# Fitting a minibinder to a Thermomonospora Lrp/AsnC regulator

How can a helical binder cover a surface that mixes greasy side chains, polar backbone and charged groups? Burying hydrocarbon is generally favorable, but a polar group stripped of water needs a new partner. Here a 94-residue minibinder meets such a surface on an Lrp/AsnC family leucine-responsive transcriptional regulator from Thermomonospora.

Target sequence: MRAQIAVVDPAAAGRPLTMIVTVEIDRRGPQDPAALDRWLAAEPAVQQAWQVAGDADYTLVATARDAAGYRAFLRRLVAENPAVVRCRSGMVLETVKRGLAVPVEDD

Starting binder: SPEARLALTLFEVKVLIEMLSDEHGLSPEDIEVLQKFGLKHPEEAAKIFANLFASEATDEEMQDAIRSIREGKSPKEIYDEVMEALEERRRREQ

Modelled complex:
């Protein structure tokens, strides 16, 4: 076991807005490909981020206090990462399951 | 609890109206139409507005939805019309 963490309800932490964000990037541009990875890893609004296969290049889970906070996050993402060409936002309406636990088999 | 679920849904509707208003430059009169619809039909409004936002609805699609709300169509009719319009545009863009 590498770490024990507490899973906090974002709403209880004052960030009730959860957004699923897909990001498309221009891989042919002059941008350092690792720059976006470092930016996402350092950004407090980003709870989770993955490079993905398919129509988008990244999928993110972002949290925010409200619409203004989310819009500010999107502006920073686009302004600070020139490789980003499109973001799409899906609002989480209802959380069915949220956690980091993985099943542990009996050995 | 049912009370906590309703509060979350109303918060979601409020956020969606703000984001749609900014995206489409909605008039105060249009915003009020969406707000009244959201208070009366919070779960349906959250779904309708979330799909308009996530699918990047055109100004025309947004105004058509507002018109259907003003005309007093049921939430189901509005949802079906919105989803049909969004799907048709997606097919035409492929």
């Amino acid at each position: 076991m590498r770490a024990q963490i507490a899973v906090v309800d974002p709403a209880a932490a004052g960030r009730p807005l959860t957004m699923i964000v897909t990001v498309e990037i221009d891989r042919r541009g002059p941008q350092d490909p690792a720059a976006l990875d470092r930016w996402l890893a350092a950004e407090p609004a980003v709870q989770q981020a993955w490079q993905v296969a398919g129509d988008a290049d990244y999928t993110l889970v972002a949290t925010a206090r409200d619409a203004a906070g989310y819009r500010a996050f999107l502006r920073r993402l686009v302004a600070e990462n020139p490789a980003v060409v499109r973001c799409r936002s899906g609002m989480v309406l209802e959380t069915v399951k949220r956690g980091l636990a993985v099943p542990v088999e009996d050995d | 609890s049912p009370e906590a679920r309703l509060a979350l849904t109303l918060f979601e509707v409020k956020v969606l109206i703000e984001m749609l208003s900014d995206e489409h430059g909605l008039s105060p009169e249009d915003i009020e139409v969406l707000q009244k619809f959201g208070l009366k039909h919070p779960e349906e409004a959250a779904k309708i507005f979330a799909n308009l936002f996530a699918s990047e609805a055109t100004d025309e699609e947004m105004q058509d939805a507002i018109r259907s709300i003003r005309e007093g169509k049921s939430p189901k009719e509005i949802y079906d019309e919105v989803m049909e319009a969004l799907e048709e545009r997606r097919r035409r863009e492929q």

All structures and changes in binding described here are computed, not measured. Each round mutates the working design, the best so far, and is compared with it. Residues belong to the binder unless marked as the target's.

## Round 1: F11R/V15F/L16P/E56F

Problem: On helix 1, F11 touches target P16 and L17, V15 touches target L17, A67 and M91, and L16 meets target M91. Loop residue E56 forms a salt bridge with target R86. What does replacing them do?

Solution: Predicted affinity is much lower, and no reliable pose emerges. Proline may disrupt the helix, though the mutations cannot be judged separately. The starting design stays.

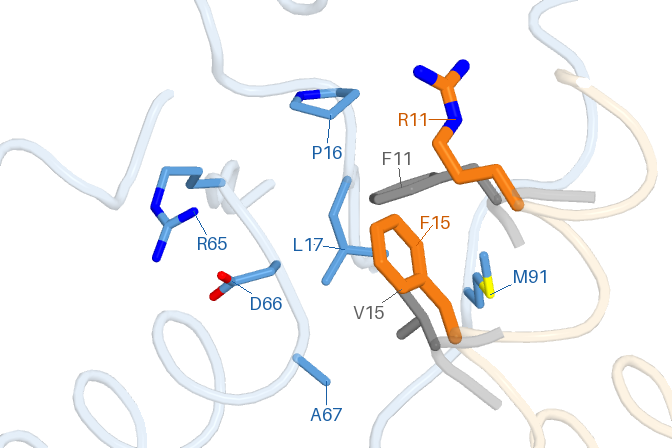
V15F and F11R near target P16, L17, A67 and M91, with old side chains gray, new ones orange and target residues blue. Each close-up shows one of several predicted models, with close polar atoms joined by dashes; a bond that most other predictions lack is treated as absent in the text.

## Round 2: V15F/F53N

Problem: V15 sits among target L17, A67 and M91, while F53 on helix 3 rests against target S89. What follows from adding one ring and removing another?

Solution: The variant has lower predicted affinity and an uncertain placement. Crowding at 15 or lost packing at 53 could be responsible.

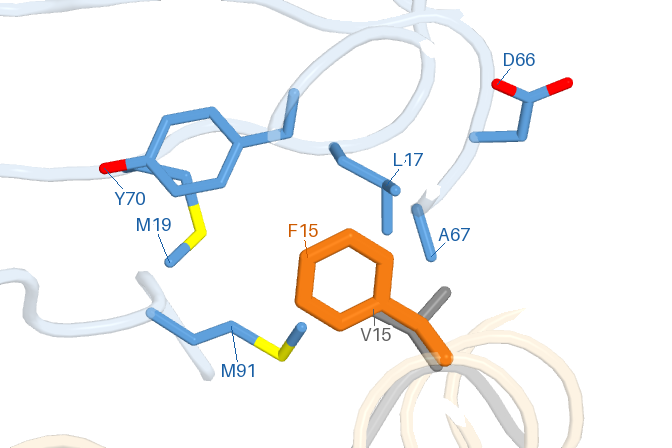
V15F beside target L17, A67 and M91.

## Round 3: R5E/D22N

Problem: On helix 1, R5 pairs with target E94 and D22 with target R71. What if the first charge is reversed and the second neutralized?

Solution: Predicted affinity falls sharply, leaving no dependable pose. Both salt bridges are presumably lost, and E5 may repel target E94.

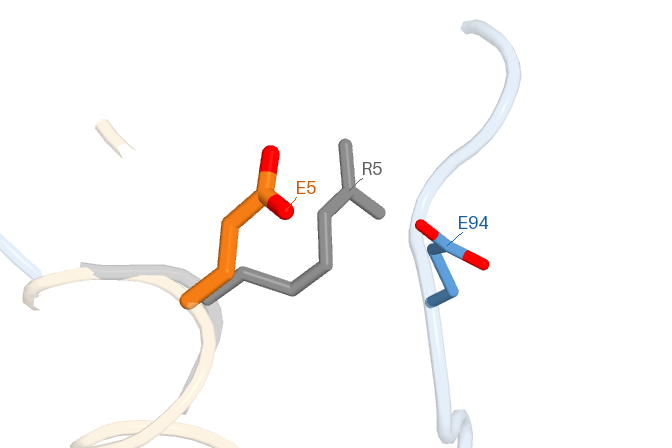
R5E near target E94, overlaid on the earlier design's pose.

## Round 4: R5N/E12Y/M19V/E56Y

Problem: R5 and E56 pair with target E94 and R86. On helix 1, E12 touches target M91 and L93, and M19 touches target A67. How do these uncharged replacements fare?

Solution: They give much lower predicted affinity, without trustworthy contacts. Removing the salt bridges is one plausible cause.

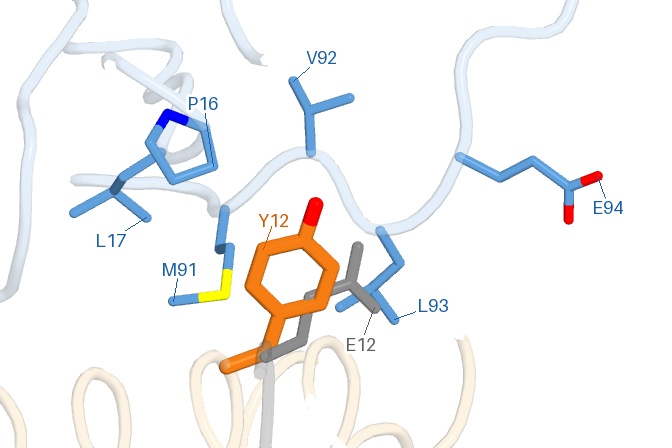
E12Y beside target M91, V92 and L93.

## Round 5: D22G/K47R

Problem: D22 pairs with target R71, while K47 on helix 3 only grazes target L93. What do glycine and arginine bring?

Solution: Predicted affinity is far lower, and the binder cannot be placed reliably. K47R conserves charge, so suspicion falls on glycine, which removes the acid and may loosen helix 1.

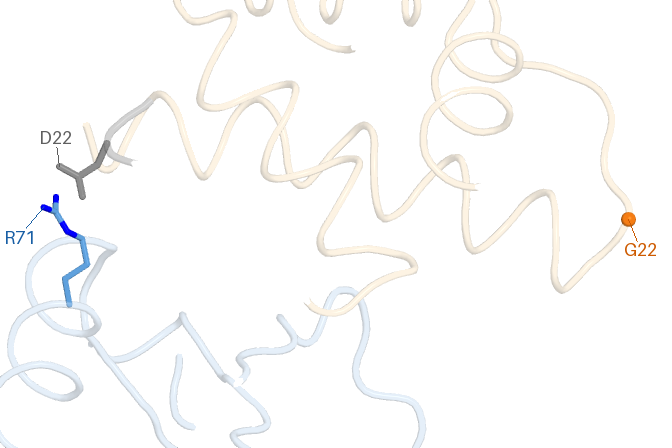
D22G near target R71, overlaid on the earlier pose.

## Round 6: R5D/V15I/E18R/E56D

Problem: R5 and E56 bridge to target E94 and R86. V15 and its helix 1 neighbor E18 both touch target A67. How do two charge reversals and two conservative swaps combine?

Solution: The result is much lower predicted affinity and no settled pose. As in round 3, an acid at 5 may repel target E94.

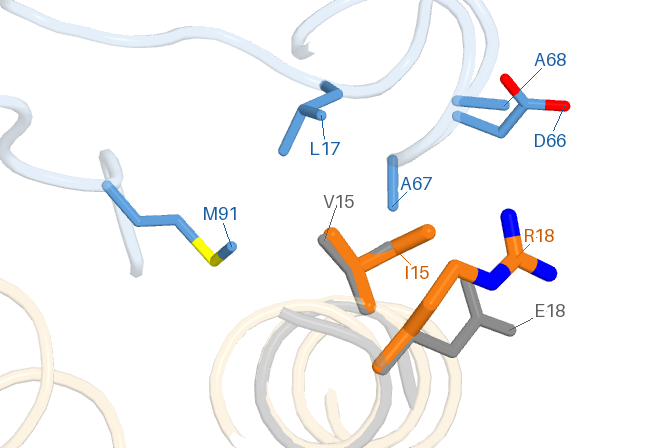
V15I and E18R near target L17, A67 and M91, overlaid on the earlier pose.

## Round 7: E12D/V15L/F53P/E56D

Problem: E12 and V15 touch target M91, F53 meets target S89, and E56 pairs with target R86. Do shorter acids, leucine and proline suit these places?

Solution: Predicted affinity drops steeply, with the pose unresolved. Proline could distort helix 3, and the aspartates may not reach their partners.

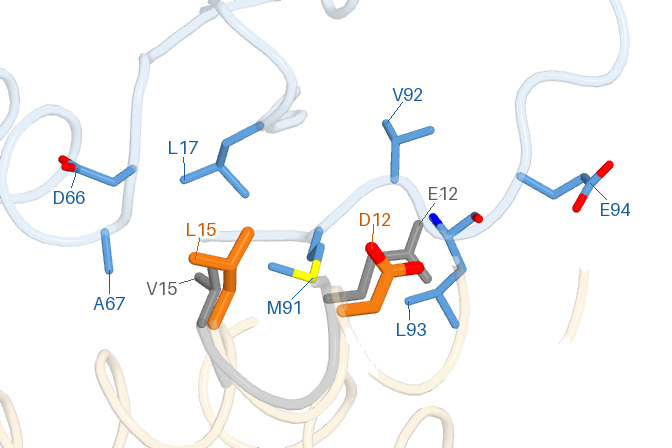
V15L and E12D near target L17, A67, M91 and L93.

## Round 8: A46F/E56W

Problem: A46 on helix 3 brushes target L93, and E56 pairs with target R86. What happens when both become aromatic?

Solution: Much lower predicted affinity follows, with no credible placement. Tryptophan cannot replace the salt bridge, and either ring may be too bulky.

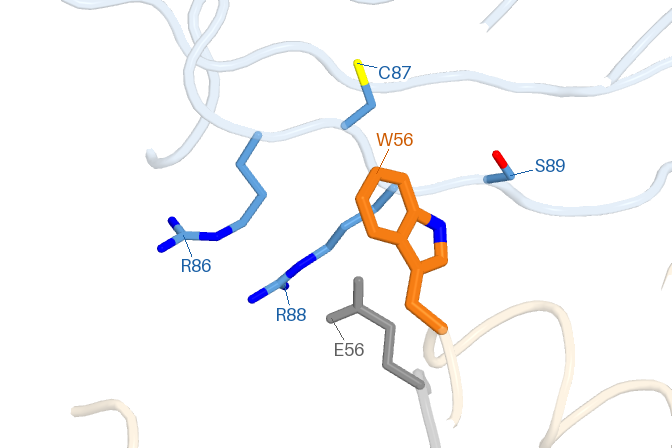
E56W beside target R86 and R88.

## Round 9: M19F/A46M

Problem: Still in the starting design, M19 touches target A67 and A46 scarcely reaches target L93. How do larger hydrophobic side chains fare?

Solution: Predicted affinity is higher, and this becomes the working design. F19 contacts target M19, A67 and Y70, while M46 settles against target L93. F53 gains target M19, although V15 loses target A67. Fuller nonpolar packing probably helps, but neither mutation is tested alone.

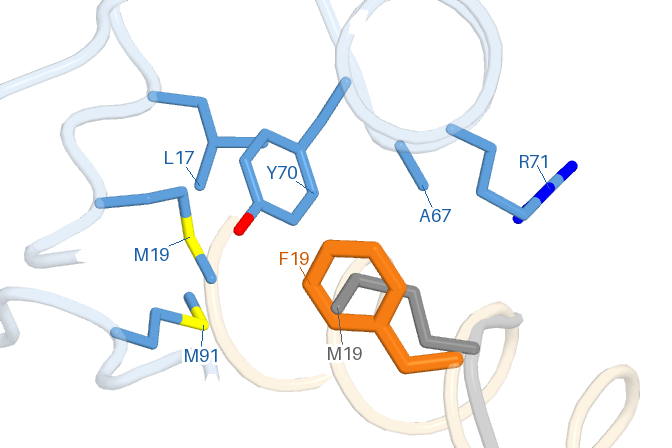
M19F among target M19, A67 and Y70.

## Round 10: S55N/Q63R

Problem: Neither S55 on helix 3 nor Q63 on helix 4 consistently touches the target. Does changing them matter?

Solution: Predicted affinity is essentially unchanged. The replacements make no lasting contact either, which likely explains why. They are not kept.

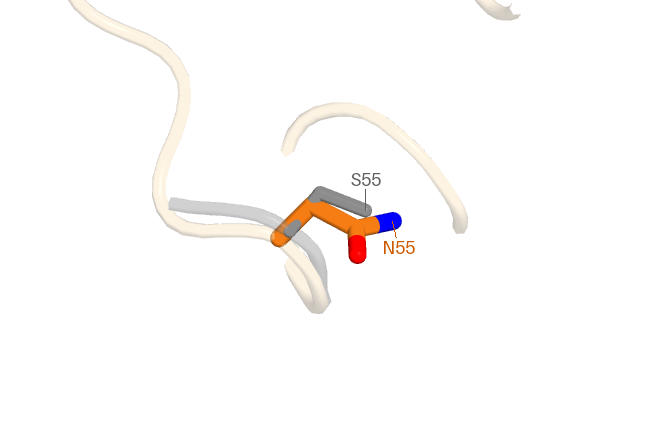
S55N, with no target residue close enough to draw.

## Round 11: F19M/E56K

Problem: F19 lies against target M19, A67 and Y70, and E56 pairs with target R86. What comes of restoring methionine and reversing the loop charge?

Solution: Predicted affinity is far lower, and the pose is uncertain. Lysine probably repels target R86, and losing the ring may add to the cost.

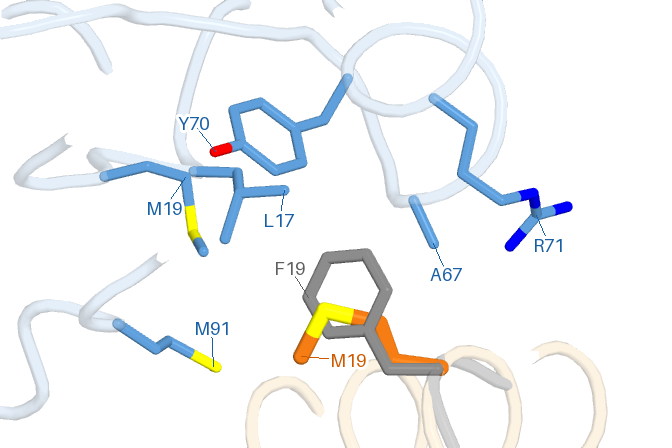
F19M near target M19, A67 and Y70, overlaid on the earlier pose.

## Round 12: E12L/F19L

Problem: E12 lies across target M91 and L93, while F19 meets target M19, A67 and Y70. What does leucine do at both positions?

Solution: The pair gives higher predicted affinity and joins M46 in the working design. L12 keeps the same partners, L19 touches target A67 and R71, and V15 regains target A67. Removing a charge from greasy surroundings at 12 may outweigh losing the ring.

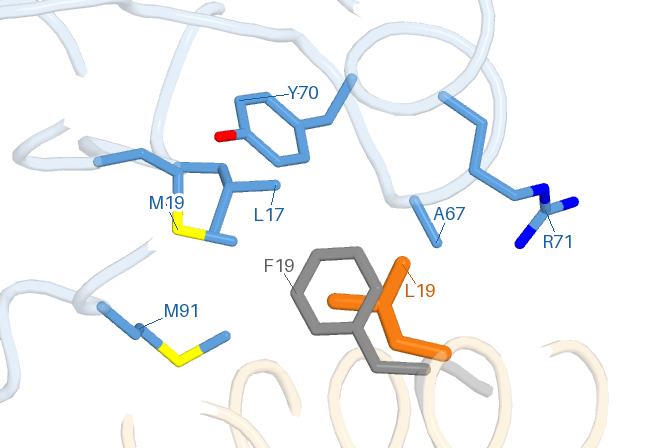
F19L near target A67, Y70 and R71.

## Round 13: L12W/V15I/L16F/A50E

Problem: L12, V15 and L16 all touch target M91, and A50 on helix 3 meets target L93. How does this patch respond to more bulk and an acid?

Solution: Predicted affinity is much lower, with no reliable contacts to inspect. The rings may overcrowd target M91, while E50 would put charge against hydrocarbon.

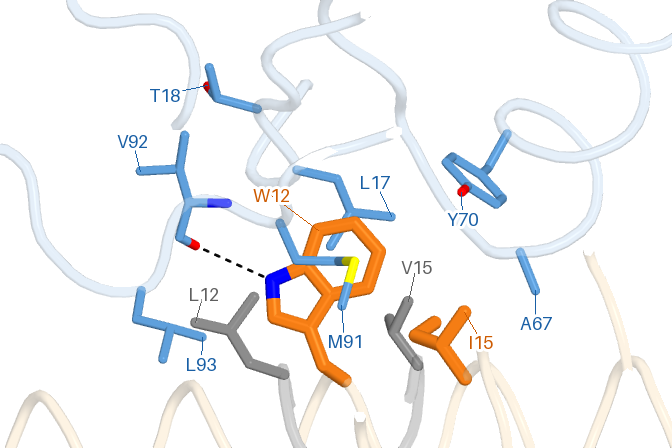
L12W and V15I near target L17, M91 and L93.

## Round 14: F11M/V15W/L19F/M46W

Problem: F11 touches target P16, V15 and L19 share target A67, and M46 meets target L93. What does redistributing aromatic bulk do?

Solution: It leaves predicted affinity far lower and the placement doubtful. Tryptophan may not fit the space valine occupies, though the other mutations could contribute.

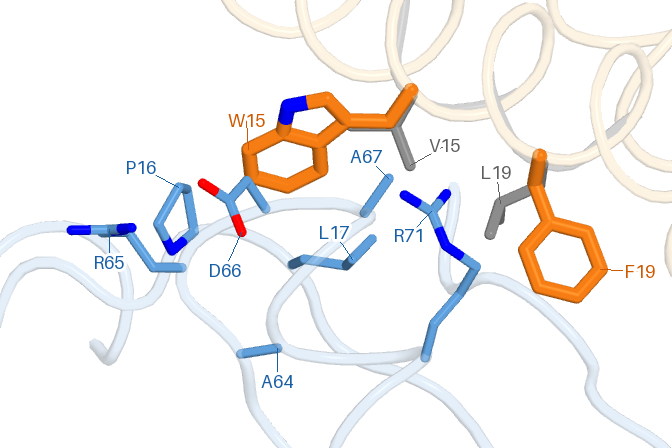
L19F and V15W near target L17, A67 and R71, overlaid on the earlier pose.

## Round 15: E18Y/L19Y

Problem: E18 and L19 both touch target A67, and L19 also reaches target R71. How do adjacent tyrosines fare?

Solution: Predicted affinity falls a long way, and no clear pose remains. Y19 might bury an unpaired hydroxyl, or Y18 might crowd the target helix.

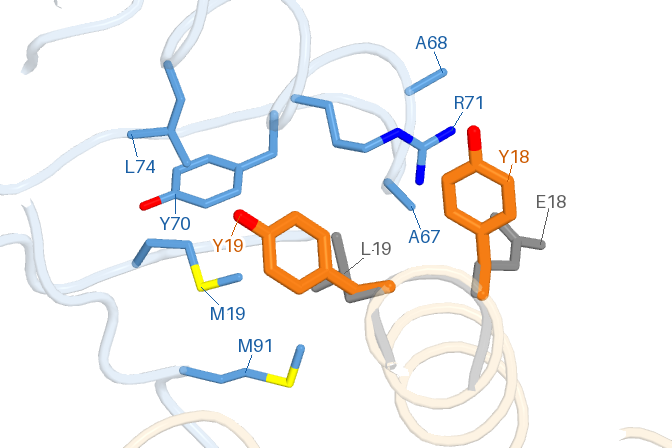
L19Y and E18Y near target A67, Y70 and R71, overlaid on the earlier pose.

## Round 16: F11Y/D22E

Problem: In the working design, F11 rests on target P16 and D22 on target R71. What do an added hydroxyl and a longer acid change?

Solution: Predicted affinity is lower. Both contacts persist, and Y11 adds a hydrogen bond to the backbone of target R65, so the contacts do not explain the decline.

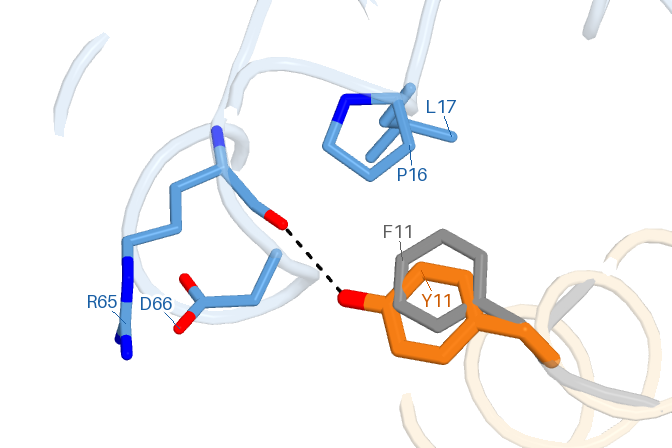
F11Y beside target P16 and R65.

## Round 17: L12Q/L19F/S21A/M46A

Problem: L12 touches target M91 and L93, L19 touches target A67 and R71, and M46 meets target L93. S21 on helix 1 has no regular partner. What is the combined effect?

Solution: Higher predicted affinity makes this the working design. Q12 retains leucine's contacts and hydrogen-bonds to the backbone of target V92 and L93. F19 reaches target M19, A67 and Y70, and F11 gains target L17 and D66. A21 makes no steady contact, and A46 only skims target L93. The neutral amide and the ring plausibly help, and A21 may stabilize its helix, but their shares are unknown.

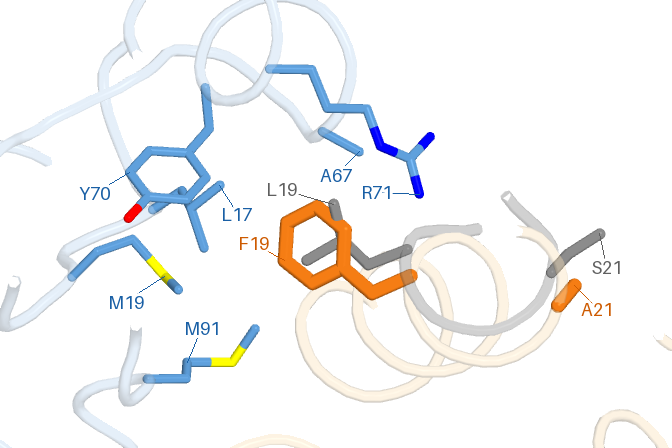
L19F and S21A, with target M19, A67 and Y70.

## Round 18: R5K/L16R/A46G/A54S

Problem: R5 pairs with target E94, and L16 touches target M91. On helix 3, A46 grazes target L93, and A54 grazes target S89 and G90. How do these replacements fare?

Solution: Predicted affinity is much lower. K5 keeps the salt bridge, and G46 still grazes target L93. R16 stays against target M91 and hydrogen-bonds to the target backbone at V92, as S54 does at target S89 and M91. F19 and A50 gain packing, but F11 loses target L17 and D66, and Q12 loses target M91. Burying arginine and placing glycine in a helix may cost more than the new bonds repay.

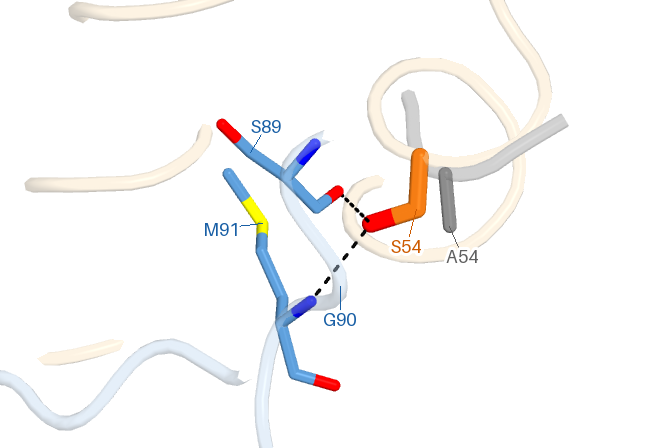
A54S beside target S89, G90 and M91.

## Round 19: F11I/F19M

Problem: F11 covers target P16, L17 and D66, and F19 covers target M19, A67 and Y70. What happens with nonaromatic replacements?

Solution: Predicted affinity comes out lower. I11 retains only target P16, and binder M19 only target A67, suggesting that the rings cover this surface better.

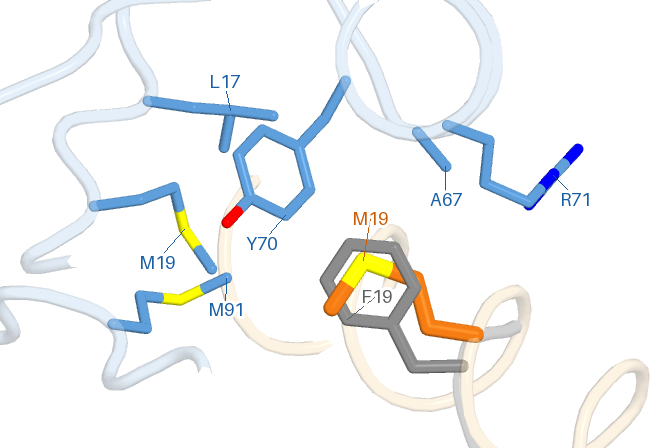
F19M near target M19, A67 and Y70.

## The resulting design

The best design is that of round 17, with far higher predicted affinity than the start. Its net mutations are E12Q/M19F/S21A, since position 46 returns to alanine.

Final binder: SPEARLALTLFQVKVLIEFLADEHGLSPEDIEVLQKFGLKHPEEAAKIFANLFASEATDEEMQDAIRSIREGKSPKEIYDEVMEALEERRRREQ

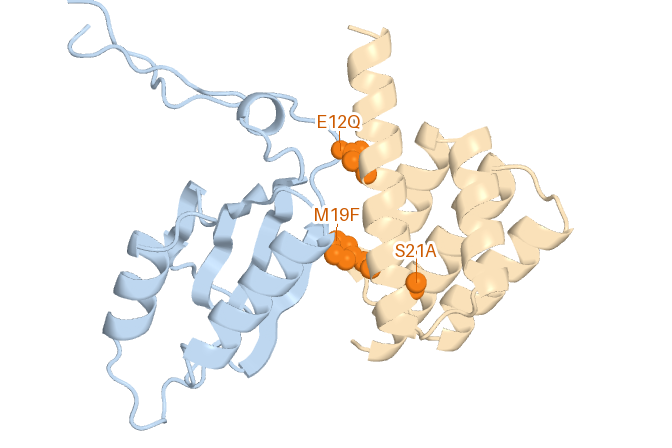
The whole final complex, with the target pale blue, the binder pale orange and side chains that differ from the start as orange spheres.

## What this target wants from a binder

The predictions favor a largely hydrophobic face on helix 1: F11 over target P16 and L17, a compact V15 among target L17, A67 and M91, and L16 against target M91. At 19, phenylalanine reaches target M19 and Y70, although leucine also appears in an improved design. At 12, glutamine combines packing with hydrogen bonds to the target backbone. From helix 3, A50 and F53 cover target L93 and S89.

Around this core, the favored charges are complementary: R5 for target E94, D22 for target R71, and E56 for target R86 and R88.

Variants that remove or reverse those charges, enlarge V15, put proline or glycine in helices, or add charge at 16 or 50 all have lower predicted affinity. Because these mutations always come with others, each warning remains an inference.